Client: My target is trafficking protein particle complex subunit 2: MPTLAIVSPNDRPVFEATFPQAFAGKHVVVEQLVLHSSLDMVDEKMWDTRDMYLRVVDRYHDQSISAFVTPSNYRFLLLHDTGEEDGIKHFFTDLHDLFIKATLNPLYVESEPIRSTSFHDKVMLLARKYL

My starting nanobody is: QLQLVESGGGLVQPGGSLRLSCEASGFTFDDYAMGWYRQAPGKQRELVAYINVYYNRIYADSVKGRFTISRDNAKNTVYLQMNSLRPEDTAIYYCAKSSERFQIPTEGSFDYWGKGTPVTVSS

Computed backbone of the complex, before any changes:
Amino acid sequence: MPTLAIVSPNDRPVFEATFPQAFAGKHVVVEQLVLHSSLDMVDEKMWDTRDMYLRVVDRYHDQSISAFVTPSNYRFLLLHDTGEEDGIKHFFTDLHDLFIKATLNPLYVESEPIRSTSFHDKVMLLARKYL
Amino acid sequence: QLQLVESGGGLVQPGGSLRLSCEASGFTFDDYAMGWYRQAPGKQRELVAYINVYYNRIYADSVKGRFTISRDNAKNTVYLQMNSLRPEDTAIYYCAKSSERFQIPTEGSFDYWGKGTPVTVSS
Repeated sequence: MPTLAIVSPNDRPVFEATFPQAFAGKHVVVEQLVLHSSLDMVDEKMWDTRDMYLRVVDRYHDQSISAFVTPSNYRFLLLHDTGEEDGIKHFFTDLHDLFIKATLNPLYVESEPIRSTSFHDKVMLLARKYL
Repeated sequence: QLQLVESGGGLVQPGGSLRLSCEASGFTFDDYAMGWYRQAPGKQRELVAYINVYYNRIYADSVKGRFTISRDNAKNTVYLQMNSLRPEDTAIYYCAKSSERFQIPTEGSFDYWGKGTPVTVSS
């Protein structure tokens, strides 16, 4: 099951989701730990390119961690085993658009959780489309 | 002064529905994951569902498609809508709070519990 995290410039999680929503089982703790352990690899790789989409930046067993970095240094992290680069790139690109709209709200506080059911539901639909 | 108060339990026929509520006080509700656990007589307490601060929802396989967890941060309340109830769902249902702010929960992450509300699905 693909697992998404959005992490602020201060390394705080502001969003987390699993696709599809699944029973909490053997993988919930591991997914969060694995995604956060890859932040050092993201920070290293972003210095090598101007592209927001960094492709695969880390691996965990038979799964890959793909990353996308916004101009404001929010990191989008996806744990997956899909192998489909174009689908993941489209997912991140459209997620970035949703993220911009959610964070344009003047009441949104930088590095705080995105507490929007609408944002969550739109991200779920986006994942069905591309992942 | 931390408090979780469950309500909405009762006796219902198989195939019926119940909606459980849990009102929270004494902490910043918005910042914590909330969950529902249940314990049938003679059994260990088990996770039914939880919802994190980002509205990601996780369900036990035994209730998936029948139960829906939700939260209303304005009312400091978490809900469990239980549909298509079965005798096997008979248990005391407990509201639970995660131990730390913004914690990504695991099964061991819920460490504060309400007193519970009994649910009986009578055959």

Where is the site?

Consultant: It spans a target strand from Val14 to Ala17, loops around Phe23 and Pro113, and helices carrying Val29 and His120. Numbering is sequential along each chain, not an antibody scheme. All structures and binding outcomes here are predicted, not measured.

Client: Is binding enhanced by D30N?

Consultant: No, it is predicted to be diminished. The mutation removes a negative charge from CDR1. Neither this design nor the start has a reliable pose, so contacts cannot explain the loss.

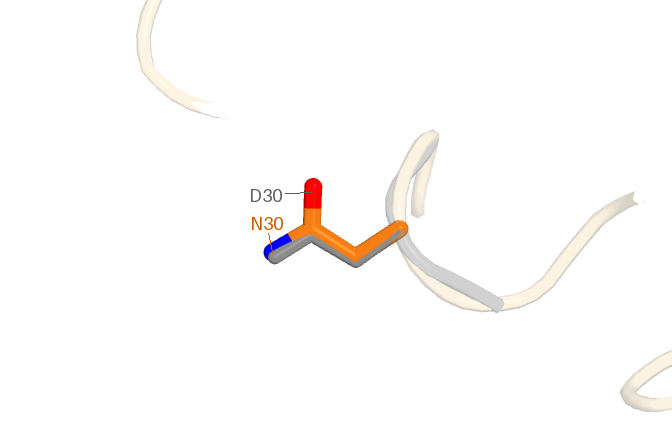
D30N, with the old binder overlaid on the new pose: old side chain gray, new orange, and target residues blue, though none is near enough to appear here. Throughout, dashed lines are the polar contacts of just the one model drawn; some don't hold up in repeat predictions, and the text doesn't count them.

Client: Tell me if R57L compromises binding.

Consultant: Yes, predicted binding is compromised. A positive CDR2 side chain becomes hydrophobic, but the binder's placement stays uncertain, as does the cause.

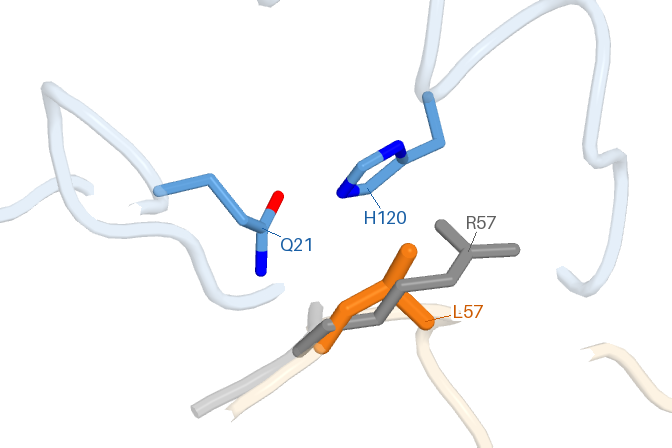
R57L with target Gln21 and His120.

Client: Does D31N leave binding intact?

Consultant: No, it is expected to impair it. Again there are no dependable contacts, though both CDR1 results suggest that negative charge helps there.

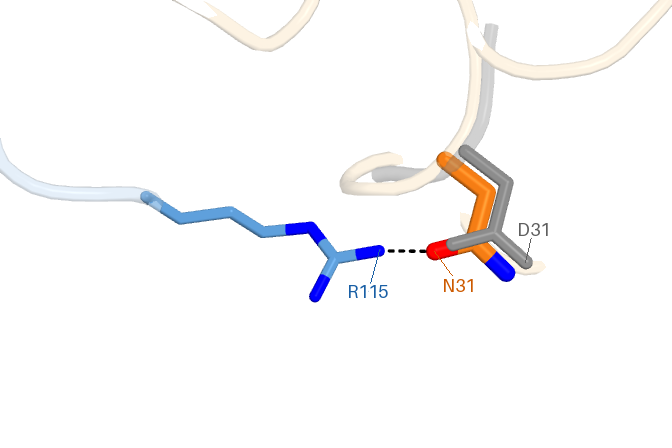
D31N with target Arg115.

Client: How does binding shift, if at all, with N56K?

Consultant: It shifts downward in the prediction. A short, neutral CDR2 amide becomes long and positive, with no trustworthy pose to show why that hurts.

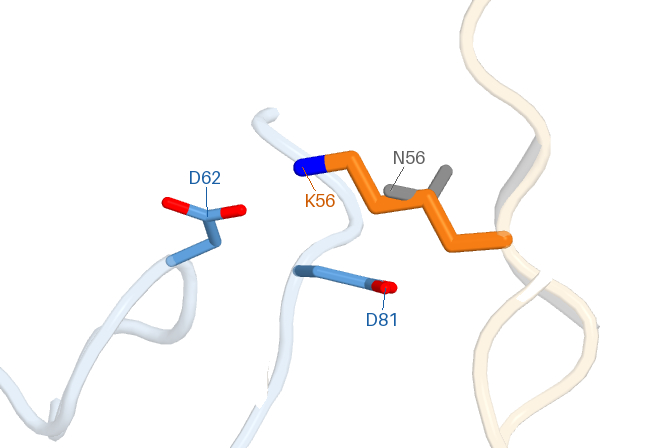
N56K, with the old binder overlaid on the new pose, beside target Asp62 and Asp81.

Client: Is binding enhanced by Y55W?

Consultant: No, computed binding is diminished. The larger ring in CDR2 leaves the pose unresolved, and the start remains the running best.

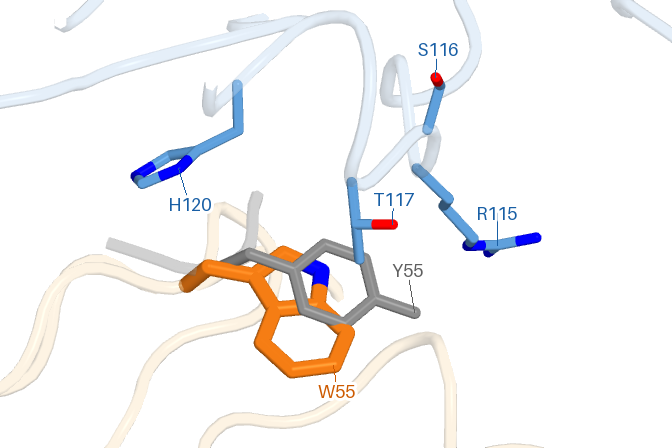
Y55W with target Arg115, Ser116, Thr117 and His120.

Client: Tell me if V53I compromises binding.

Consultant: It doesn't; it strengthens predicted binding. The binder now adopts a credible pose, with Ile53 in CDR2 resting against target Pro113. One extra carbon may let the side chain reach that nonpolar ring. This becomes the running best.

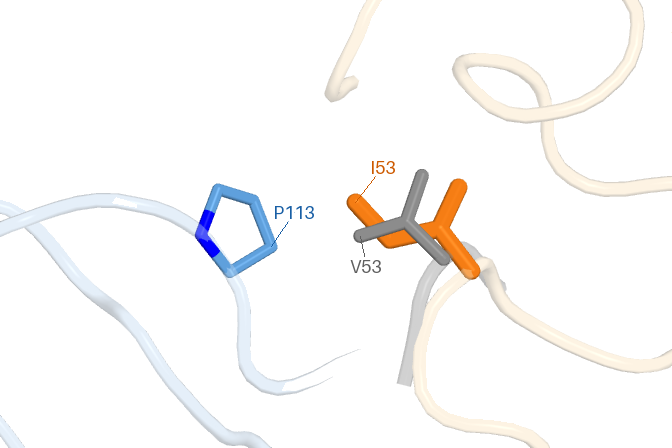
V53I with target Pro113.

Client: Does I53Y leave that design's binding intact?

Consultant: No, it is predicted to impair it severely. Isoleucine's fit against target Pro113 gives way to an uncertain pose, perhaps because tyrosine is too bulky. Ile53 stays.

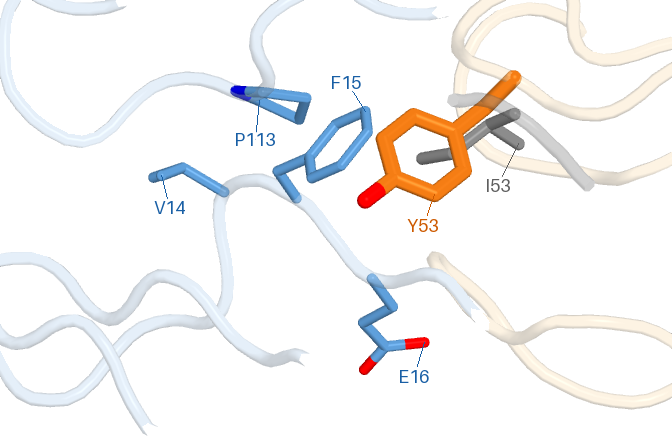
I53Y with target Val14, Phe15, Glu16 and Pro113.

Client: Could you tell me how binding shifts with N56T?

Consultant: Modelled binding shifts downward. In the running best, Asn56 lies against target Ala17 and hydrogen-bonds to target His120 and the Thr18 backbone. Threonine yields no reliable pose; shorter and branched, it probably cannot reproduce the amide's bonds.

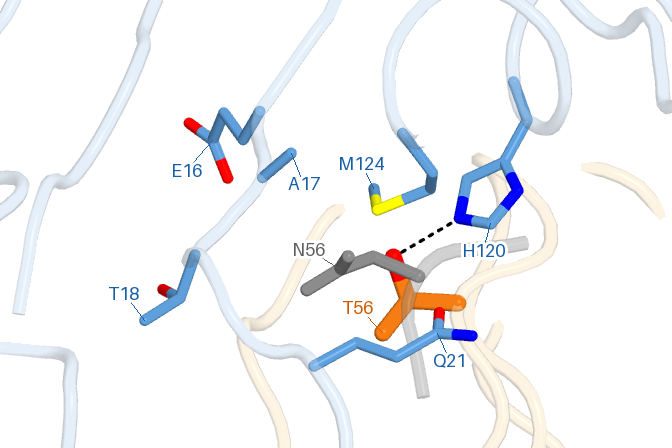
N56T with target Ala17, Thr18, Gln21 and His120.

Client: Is binding enhanced by N52P?

Consultant: No, it is predicted to be greatly diminished. Asn52 in CDR2 hydrogen-bonds to the backbone of target Glu16, whereas the proline design has no settled placement. Proline cannot donate a hydrogen bond and may also distort the loop.

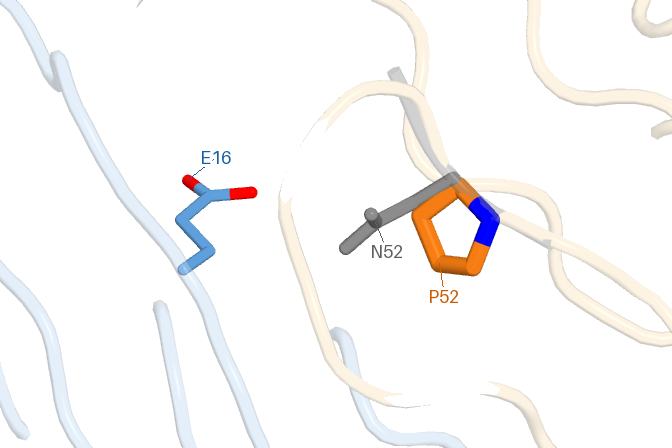
N52P, overlaid on the earlier design's pose, with target Glu16.

Client: Tell me if F102Y compromises binding.

Consultant: It doesn't; it is expected to strengthen it. Phe102 in CDR3 only grazes target Pro113 and Arg115, while Tyr102 sits against Pro113. Aromatic rings pair well with proline, and the hydroxyl may favor a better ring position. The running best now includes F102Y.

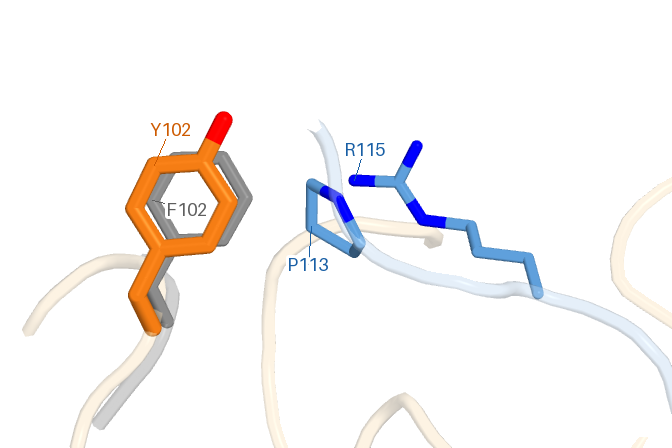
F102Y with target Pro113 and Arg115.

Client: Do N52D and I58G together leave binding intact?

Consultant: Yes, and they improve it in the prediction, so both CDR2 mutations are carried forward. Asp52 gives up the bond to target Glu16 and has no consistent partner. Ile58 leans on target Gln21 and Phe23, whereas Gly58 merely brushes Phe23.

Elsewhere, binder Tyr50 gains hydrogen bonds to the target backbone at Ala22 and Ala24, and binder Asp30 meets target Arg115. Binder Tyr54 and Asn56 lose their bonds to the target backbone at Pro13 and Thr18, respectively. The interface seems to resettle, but neither mutation can be credited alone.

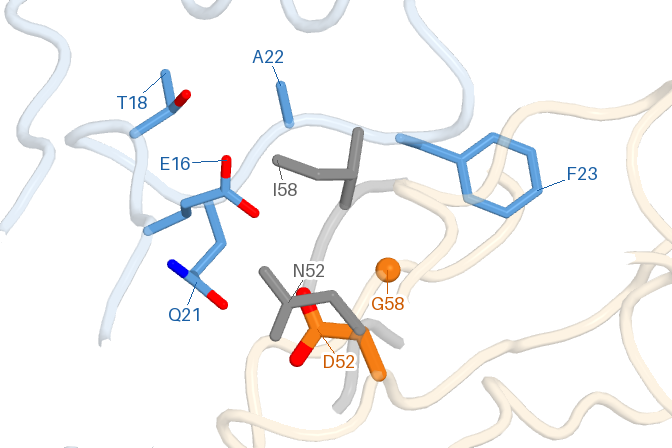
N52D and I58G with target Glu16, Gln21, Ala22 and Phe23.

Client: How does binding shift, if at all, with Y55N?

Consultant: Predicted binding shifts sharply downward. Binder Tyr55 lies across target Arg115, Ser116, Thr117 and His120, and its backbone hydrogen-bonds to that histidine. With asparagine the pose becomes doubtful, probably because a small amide cannot cover the same surface.

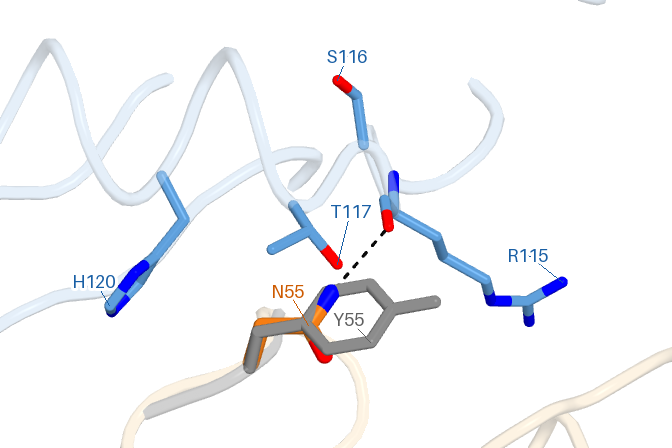
Y55N with target Arg115, Ser116, Thr117 and His120.

Client: Is binding enhanced by P105G?

Consultant: No, computed binding is diminished. Pro105 in CDR3 skims target Ala24, while glycine makes no lasting contact. Binder Glu107 picks up target Val29, but binder Tyr50 loses its bond to target Ala24, and framework Ala60 leaves target Phe23. Proline's stiffness may help hold the wider interface in place.

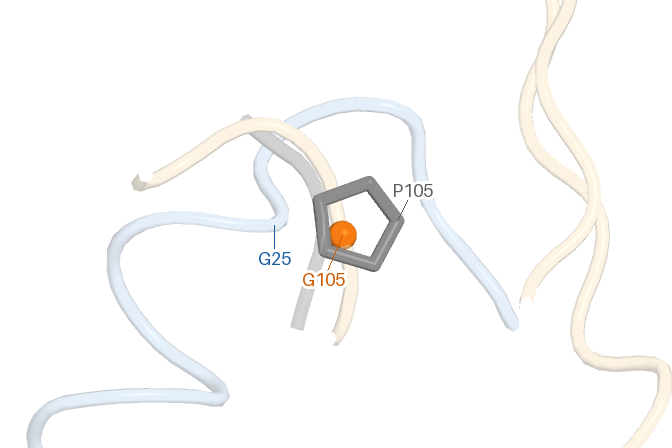
P105G with target Gly25.

Client: Tell me if I104K with T106A compromises binding.

Consultant: Yes, modelled binding is compromised. In CDR3, Ile104 nestles against target Glu16, Val29 and Gln32; lysine keeps the latter two and forms a salt bridge with Glu16. Binder Thr106 rests on target Lys26, whereas alanine just reaches target Ala24. The salt bridge may not repay the lost packing, though the two mutations' effects cannot be separated.

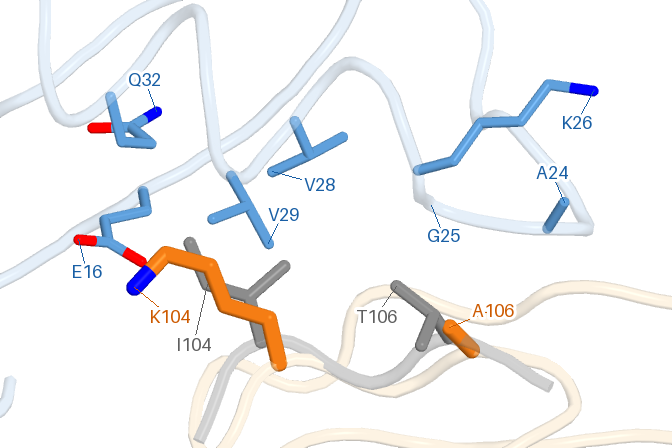
I104K and T106A with target Glu16, Ala24, Lys26, Val29 and Gln32.

Client: Does I53T with Y55Q leave binding intact?

Consultant: No, it is predicted to impair it greatly. Isoleucine on target Pro113 and tyrosine along target Arg115 to His120 give way to smaller polar residues, and no dependable pose remains. Lost packing is a plausible cause, with each mutation's share unknown.

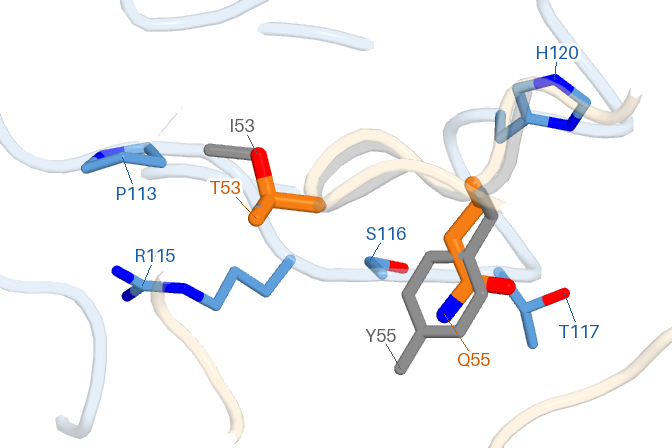
I53T and Y55Q, overlaid on the earlier design's pose, with target Pro113, Arg115 and His120.

Client: Which design is best overall?

Consultant: The one carrying N52D, V53I, I58G and F102Y, predicted to bind far better than the start, with a confidently modelled interface: QLQLVESGGGLVQPGGSLRLSCEASGFTFDDYAMGWYRQAPGKQRELVAYIDIYYNRGYADSVKGRFTISRDNAKNTVYLQMNSLRPEDTAIYYCAKSSERYQIPTEGSFDYWGKGTPVTVSS

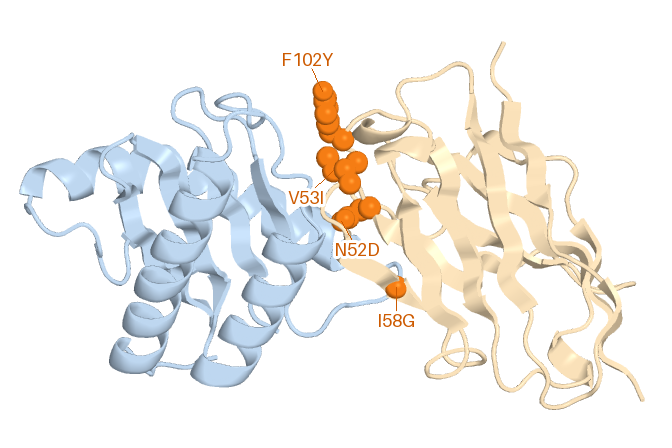
The final complex, with the target pale blue, the binder pale orange and side chains that differ from the start as orange spheres.

Client: What does this target want from a binder?

Consultant: The predictions favor isoleucine at binder position 53 and tyrosine at 102, both against target Pro113. They also favor tyrosine at 55 along target Arg115 to His120, and asparagine at 56, hydrogen-bonding to target Gln21, His120 and the Glu16 backbone. Aspartates are preferred at 30 and 31, where both meet target Arg115, Asp31 through a salt bridge. Binder Asp52 and Gly58 are favored as a pair, as are Ile104 and Thr106, with proline between those two.

Binder Tyr54 covers the target strand, while Leu47, Tyr50 and Ala60 of the binder surround target Phe23, though no mutation tests these positions.

The predictions most disfavor proline at 52, tyrosine at 53, asparagine at 55, and smaller polar residues at 53 and 55 together. They also argue against tryptophan at 55, lysine or threonine at 56, leucine at 57 and glycine at 105.